Designing a small binder for the chemotaxis protein CheX

The binder covers a stretch of beta strands and neighbouring loops on CheX from a Gammaproteobacteria bacterium. The starting design is a 94-residue helical minibinder. All structures and outcomes here are computed, and none has been checked by experiment.

Target sequence: MDETDLKVFIEGATHFFSHMGGEQAQIGTPYLASNCNSEVKGFTGIIGVTGKRRGSVYFTAPPVLLKVLLMTLGEENSSHENMCDMVGEVANVISGNARKDFGSDFLISVPIVVVGRLDKIVVPPELRSFVVPITWKSYDASLVIALE

Starting binder: SKRELLEDLFIDVFGMPVQIVIPKDQERDIVRKAIDAHIQLKRQEGVEVKLTEEQKDKLVDILVELLDAIQEGKLSREEAQEEFVRRGLEVLGQ

Computed backbone of the complex, before any changes:
Amino acid sequence: MDETDLKVFIEGATHFFSHMGGEQAQIGTPYLASNCNSEVKGFTGIIGVTGKRRGSVYFTAPPVLLKVLLMTLGEENSSHENMCDMVGEVANVISGNARKDFGSDFLISVPIVVVGRLDKIVVPPELRSFVVPITWKSYDASLVIALE
Amino acid sequence: SKRELLEDLFIDVFGMPVQIVIPKDQERDIVRKAIDAHIQLKRQEGVEVKLTEEQKDKLVDILVELLDAIQEGKLSREEAQEEFVRRGLEVLGQ
């Protein structure tokens, strides 16, 4: 994965928050993840990727970010189920946007949602993961891109 | 071949959920969903992965056991992959 590839995901995240969230997100400096350095913030949406690229893309966010995002989108109820759907949808939209640039050989799964505080991320040594810090309305989230 | 199927399944399933240490009460559900996602993605590639529900259940059981062993430090990832292929071949009709 190269700089052009990473830029596609950054632009997808920026686009998502400006259009759907009504306020631009601040994108921090991407960095390489290690087994002990990745952050998990309570809700995580995971998209499996195959075709010319293989791996995963995931978005992790705290409950408060998802609640505010749901409210911005007109959802009165920020239930646990709605927050799960929301974090999965964010991951799905960002990954789906990337398909415009990567073409039809960029195949994505339905989102898999993991809930709860996850203290560790185990990254295979041969698969380099990039962490893209995102700040939206003073809430911190992360987009993690682990593609071959 | 059946070996290649199992190797691909292991890599995809462990590439998706194993990057995140999964709480035990979600582990079986996440592993099953990862297998289903792998099958869906293979179908999009034009490759039909044929597993009965019984075979899928058995593969889920094996993967959960191996995930636990990795997280407890009892197996390396490479050792778990070899074990998954060995036991998976028995499930697929050895």
């Amino acid at each position: 994965m190269d700089e052009t590839d990473l830029k596609v995901f950054i632009e997808g995240a920026t686009h998502f928050f400006s259009h759907m969230g009504g306020e631009q997100a601040q994108i921090g400096t991407p960095y390489l993840a290690s087994n002990c350095n990745s952050e998990v913030k309570g809700f995580t949406g995971i998209i499996g990727v195959t075709g010319k690229r293989r791996g995963s893309v995931y978005f992790t966010a705290p409950p408060v970010l998802l609640k505010v995002l749901l409210m911005t989108l007109g959802e009165e109820n920020s239930s646990h189920e709605n927050m799960c759907d929301m974090v999965g949808e964010v991951a799905n939209v960002i990954s789906g946007n990337a398909r415009k640039d990567f073409g039809s050989d960029f195949l994505i799964s339905v989102p898999i949602v993991v809930v709860g505080r996850l203290d560790k991320i185990v990254v295979p040594p041969e698969l380099r993961s990039f962490v893209v810090p995102i700040t939206w309305k003073s809430y911190d989230a992360s987009l993690v891109i682990a593609l071959e | 071949s059946k070996r290649e199927l199992l190797e691909d399944l292991f890599i995809d399933v462990f590439g998706m959920p194993v990057q995140i240490v999964i709480p035990k009460d979600q582990e079986r559900d996440i592993v099953r969903k990862a297998i289903d996602a792998h099958i869906q993605l293979k179908r999009q590639e034009g490759v039909e992965v044929k597993l009965t529900e019984e075979q899928k259940d058995k593969l889920v059981d094996i993967l959960v056991e191996l995930l636990d062993a990795i997280q407890e430090g009892k197996l390396s990832r490479e050792e778990a992959q070899e074990e998954f292929v060995r036991r998976g071949l028995e499930v697929l009709g050895q």

Each variant is made from the best design so far and compared with it. Swaps always refer to binder residues.

Problem. Binder Val18, in the loop after the first helix, has no steady target contact, while Arg77 in the fourth helix rests on target Pro124. Is V18S+R77E predicted to bind more tightly than the starting design?

Solution. No, predicted binding is weaker, and the variant cannot be placed reliably on the target. Reversing the charge at 77 may be unfavorable, but the two swaps cannot be separated.

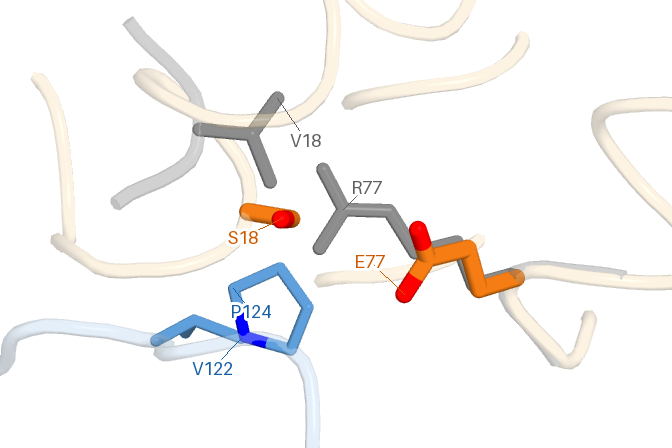
V18S+R77E laid onto the earlier pose near target Val122 and Pro124, with old side chains gray, new ones orange and target residues blue. Throughout, dashed lines are the polar contacts of just the one model drawn; the text follows the consensus of the predictions, so the two can differ.

Problem. Binder Leu41, in the second helix, packs against target Thr50, Leu107, Ile108 and Ser109, while Val18 makes no lasting contact. Would V18M+L41E be a predicted step backward?

Solution. Yes, modelled binding worsens, and no trustworthy pose emerges. A charged glutamate plausibly suits this partly hydrophobic patch poorly, though Met18 could also contribute.

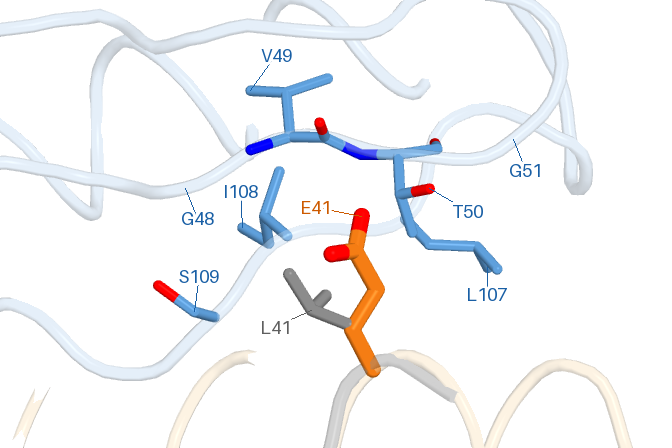
L41E laid onto the earlier pose beside target Thr50, Leu107, Ile108 and Ser109.

Problem. Binder Ile20, in the loop, contacts target Ile46, Tyr58 and Leu118, and Gln26 in the second helix hydrogen-bonds to the backbone of target Val115. Does I20F+Q26E leave predicted binding better or worse?

Solution. Worse, with the binder's position uncertain. Phenylalanine may crowd the site, and glutamate lacks the side-chain hydrogen-bond donor of glutamine. Either could be responsible.

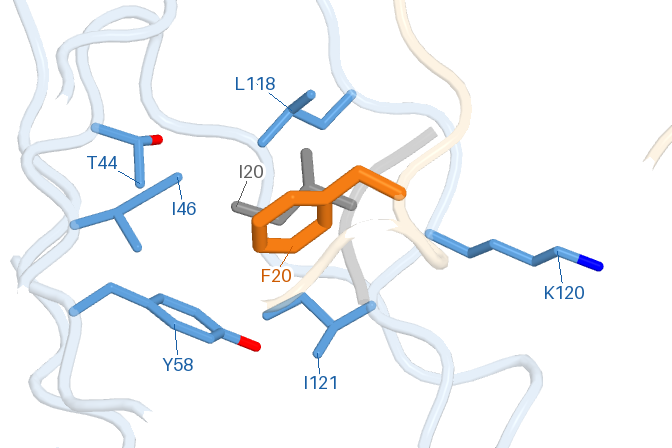
I20F among target Ile46, Tyr58 and Leu118.

Problem. Binder Glu45, in the second helix, hydrogen-bonds to target Thr50 and leans on Leu107. Binder Arg77 meets target Pro124, and Val18 has no regular partner. Would V18I+E45D+R77Q be expected to mature affinity?

Solution. No, predicted affinity erodes, and the model settles on no clear arrangement. The shorter aspartate might fall short of Thr50, but that is one guess among three swaps.

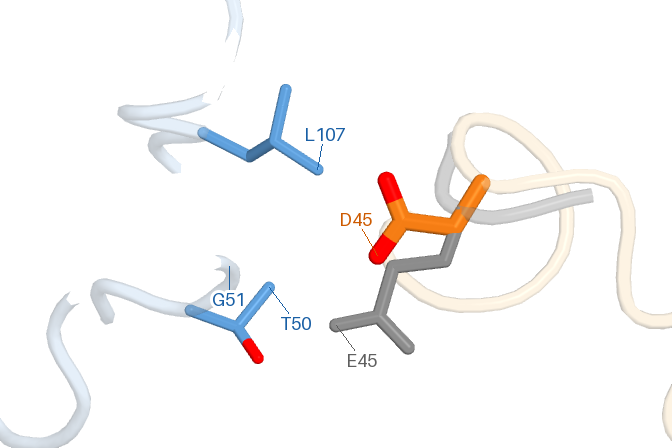
E45D laid onto the earlier pose near target Thr50 and Leu107.

Problem. Binder Ala37, in the second helix, only grazes target Ser109 and Ile112. What is the predicted verdict on A37Y: tighter, looser or the same?

Solution. Looser in the prediction, with no dependable pose. The helix lies close to the target here, so there is probably too little room for a tyrosine ring.

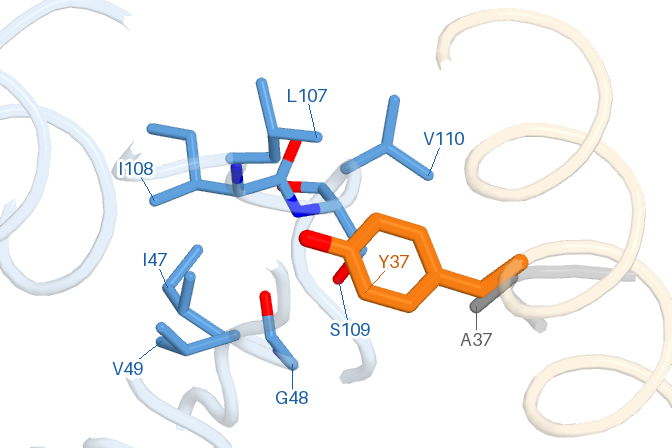
A37Y laid onto the earlier pose beside target Ile108, Ser109 and Val110.

Problem. Binder Lys33, in the second helix, lies against target Ile112, and Val18 holds no steady contact. Is V18L+K33I predicted to bind more tightly?

Solution. No, computed binding is weaker, and the placement is doubtful. Pairing two isoleucines sounds reasonable, but there are no reliable contacts to explain why this variant falls behind.

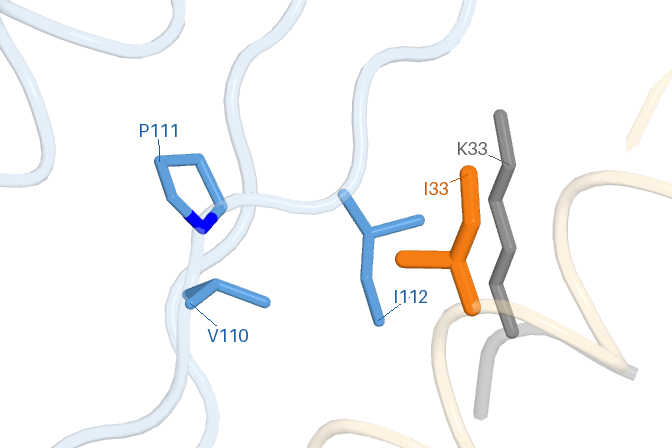
K33I near target Val110, Pro111 and Ile112.

Problem. Binder Ile20 nestles among target Ile46, Tyr58 and Leu118. Would I20V alone be a predicted step backward?

Solution. Yes, modelled binding worsens and the pose becomes uncertain. Valine is one carbon smaller, and the starting interface may be too fragile to spare even that much packing.

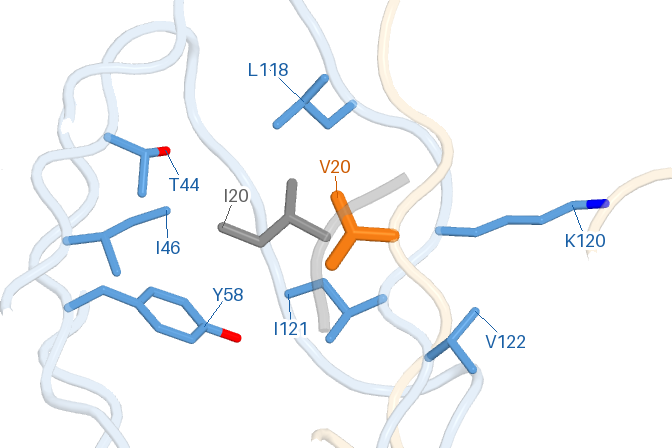
I20V laid onto the earlier pose among target Ile46, Tyr58 and Leu118.

Problem. Binder Pro17, at the end of the first helix, has no consistent contact with the target. Does P17F leave predicted binding better or worse?

Solution. Far better in the prediction, and this becomes the best design so far. Phe17 packs on target Ile46, and the neighbouring loop shifts. Binder Gln19 gains contacts with target Ile121 and Ser129, and binder Pro23 with target Val114, while backbone hydrogen bonds to target Val122 and Lys120 disappear. The ring likely covers hydrophobic surface, and removing proline may also let the backbone settle differently.

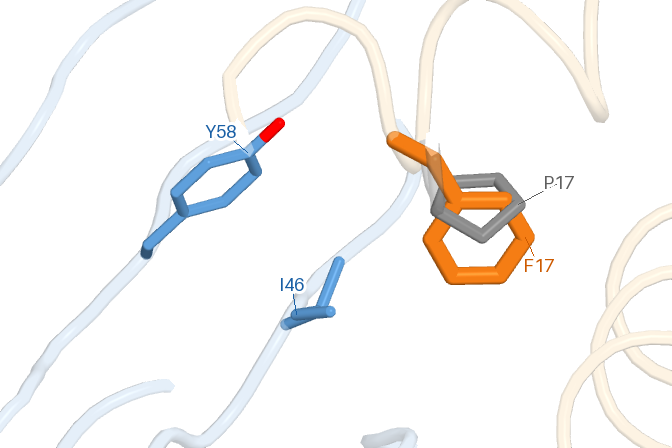
P17F beside target Ile46 and Tyr58.

Problem. Binder Gln71, in the third helix, just brushes target Val122. Would Q71R be expected to mature affinity?

Solution. No, predicted affinity erodes, so the P17F design stays. Arg71 finds no steady partner, and losing so faint a contact does little to explain the decline.

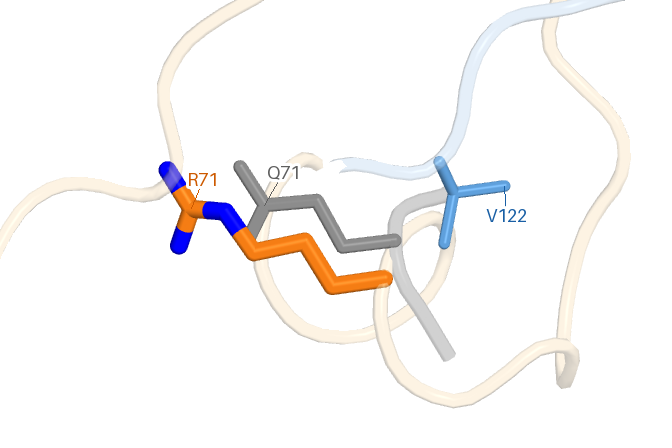
Q71R near target Val122.

Problem. Binder Gly15, in the first helix, makes a backbone hydrogen bond to target Ser56. Binder Gln19, in the loop, packs on target Tyr58, Ile121, Ser129 and Val144, hydrogen-bonding to Ser129 and, through its backbone, to Tyr58. Is G15L+Q19L predicted to be tighter, looser or the same?

Solution. Tighter in the model, and both swaps are carried forward. Leu15 adds packing on target Arg54 and Gly55. Leu19 gives up the Ser129 hydrogen bond and the Val144 contact but reaches target Ala33 and Val123. Both backbone bonds survive. Extra nonpolar burial probably explains the gain, though neither leucine can be credited alone.

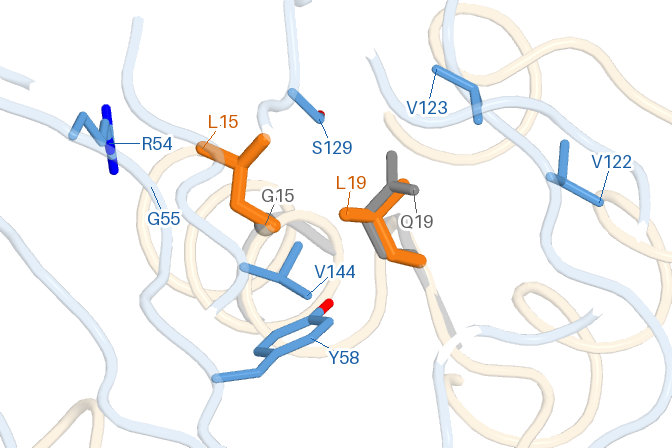
G15L+Q19L with target Arg54, Gly55, Tyr58, Val123 and Ser129.

Problem. Binder Leu15 lies on target Arg54 and Gly55, and binder Met16 on target Gly48. Binder Val18 now touches target Pro124 and Leu127, and both Met16 and Val18 make backbone hydrogen bonds to target Tyr58. Is L15R+M16P+V18S predicted to bind more tightly?

Solution. No, predicted binding is far weaker. Arg15 brings a positive charge close to target Arg54, while Pro16 and Ser18 make only glancing contacts and lose their bonds to Tyr58. Binder Phe17 also leaves target Ile46. Charge repulsion and proline's missing backbone NH are both plausible causes.

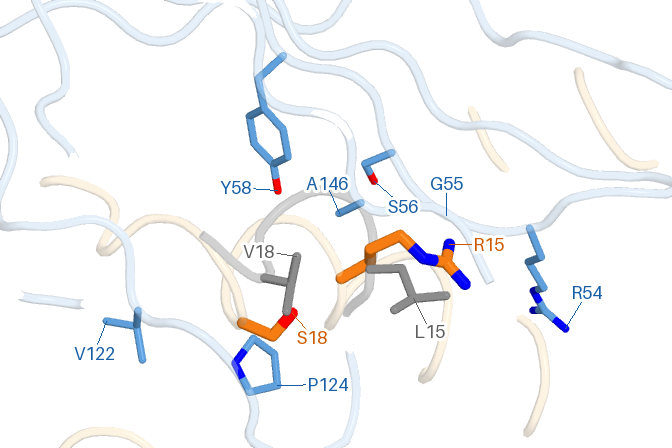
L15R and V18S with target Arg54, Ser56, Tyr58 and Pro124.

Problem. Binder Pro23 rests on target Val114 and Leu118, binder Ile30 on target Val114, and binder Leu41 on target Thr50 and Leu107 through Ser109. Would P23Y+I30W+L41H be a predicted step backward?

Solution. Yes, modelled binding worsens greatly, and no credible pose remains. Three aromatic rings may be too bulky for these close contacts, but the blame cannot be divided.

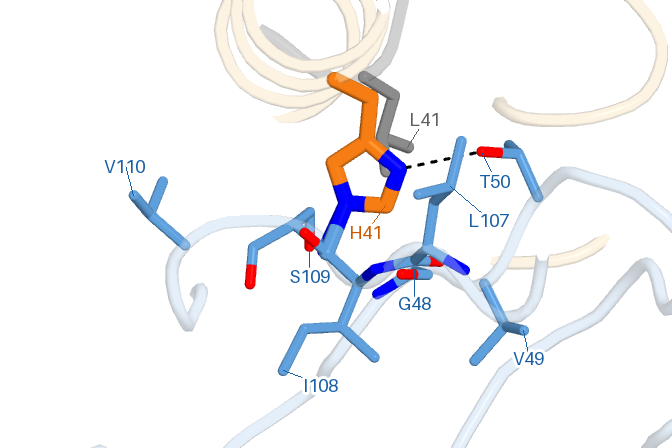
L41H beside target Thr50, Leu107, Ile108 and Ser109.

Problem. Binder Ala37 skims target Ser109, Val110 and Ile112, one helical turn from Leu41 on its patch around target Leu107. Does A37S+L41S leave predicted binding better or worse?

Solution. Far worse in the prediction. Ser37 gains a hydrogen bond to target Ser109, but Ser41 hardly reaches the surface, and binder Gln44 loses its hold on target Leu107 and Ile108. The new polar contact apparently cannot repay the lost packing.

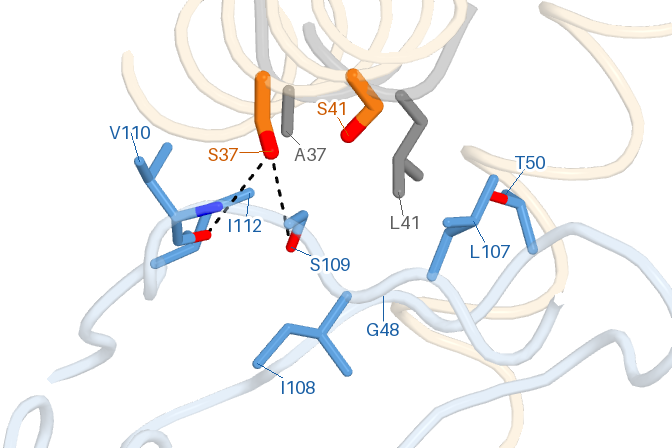
A37S+L41S with target Thr50, Leu107, Ile108 and Ser109.

Problem. Binder Leu19 contacts target Ala33, Tyr58, Ile121, Val123 and Ser129, and binder Ile20 contacts target Ile46, Tyr58 and Leu118. Binder His38, in the second helix, has no steady partner. Would L19F+I20V+H38Y be expected to mature affinity?

Solution. No, predicted affinity stays about flat, and the swaps are not kept. Phe19 reaches target Val144 and Ala146 and adds a backbone hydrogen bond to Asp119. Val20 trades target Ile46 for Val114, and Tyr38 stays unengaged. Binder Val18 loses target Pro124, and binder Arg77 loses a salt bridge to target Glu126, so gains and losses may cancel. Valine at 20 appears tolerable in this setting, unlike in the starting design.

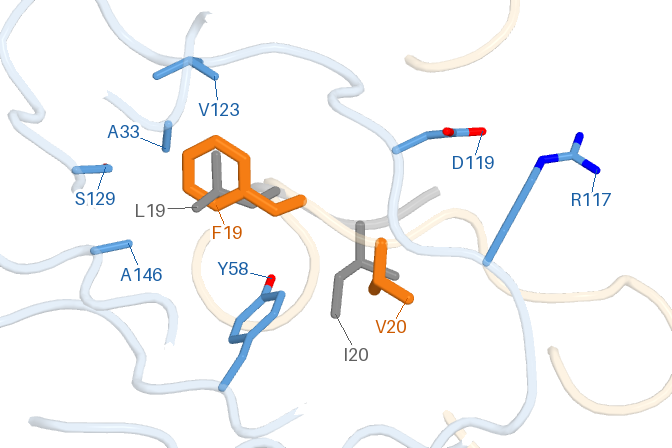
L19F+I20V with target Ala33, Tyr58, Asp119, Val123 and Ala146.

Problem. Binder Ile11, in the first helix, packs on target Arg54. Binder Val18 touches target Pro124 and Leu127 and bonds through its backbone to Tyr58, while binder Gln71 brushes target Val122. Is I11Y+V18A+Q71R predicted to be tighter, looser or the same?

Solution. Tighter in the model, and all three swaps are carried forward. Tyr11 keeps the Arg54 contact and adds packing and a hydrogen bond to target Glu148. Ala18 retains only Pro124, and Arg71 has no steady contact. Tyrosine is the likeliest contributor, since its ring can lie along arginine while its hydroxyl reaches glutamate, but it is not tested alone. Q71R, unfavorable by itself earlier, may simply be a passenger.

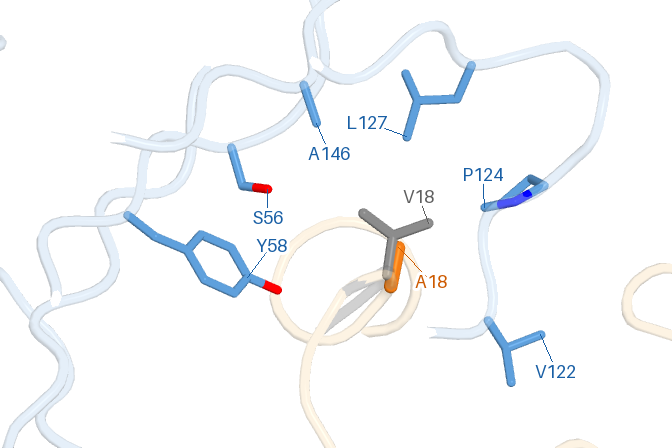
V18A near target Tyr58, Pro124 and Leu127.

Problem. Binder Asp12, in the first helix, forms a salt bridge with target Arg54. Is D12T predicted to bind more tightly?

Solution. No, computed binding is essentially unchanged, and Asp12 stays. Thr12 hydrogen-bonds to Arg54, and binder Met16 gains a contact with target Ile112. A neutral partner may suffice because binder Asp8 also pairs with that arginine.

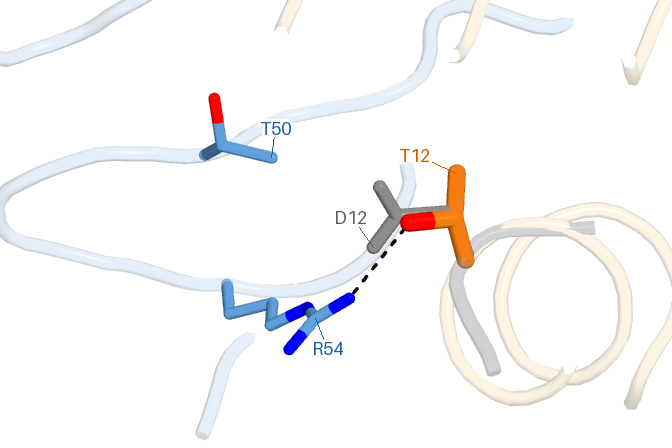
D12T near target Thr50 and Arg54.

The best design overall carries I11Y+G15L+P17F+V18A+Q19L+Q71R. It is predicted to bind far better than the starting design, with a confidently modelled interface.

Final binder: SKRELLEDLFYDVFLMFALIVIPKDQERDIVRKAIDAHIQLKRQEGVEVKLTEEQKDKLVDILVELLDAIREGKLSREEAQEEFVRRGLEVLGQ

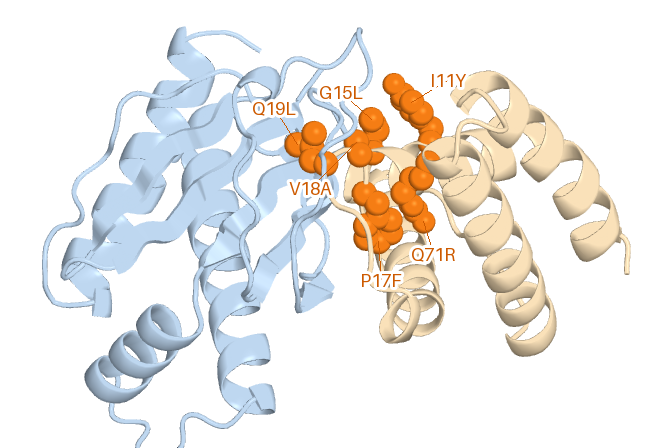
The whole final complex, with the target pale blue, the binder pale orange and side chains that differ from the start shown as orange spheres.

The predictions favor hydrophobic side chains at the end of the binder's first helix and in the following loop. Phe17 on target Ile46 has the clearest support from a single swap. Leu15 covers target Arg54 and Gly55, while Leu19 and Ile20 pack around target Tyr58, with backbone hydrogen bonds from positions 15, 16 and 19 securing the segment. Around target Arg54 and Glu148, the models favor tyrosine at binder position 11, flanked by acidic or hydrogen-bonding residues at 8 and 12.

On the binder's second helix, the predictions favor keeping Ile30 on target Val114, a small residue at 37 and leucine at 41, with Gln26, Gln44 and Glu45 supplying hydrogen bonds. They argue against a large ring at 37. With less certainty, because these swaps come in combinations, they also discourage polar or charged residues at 41, a positive charge at 15 beside target Arg54, and proline at 16.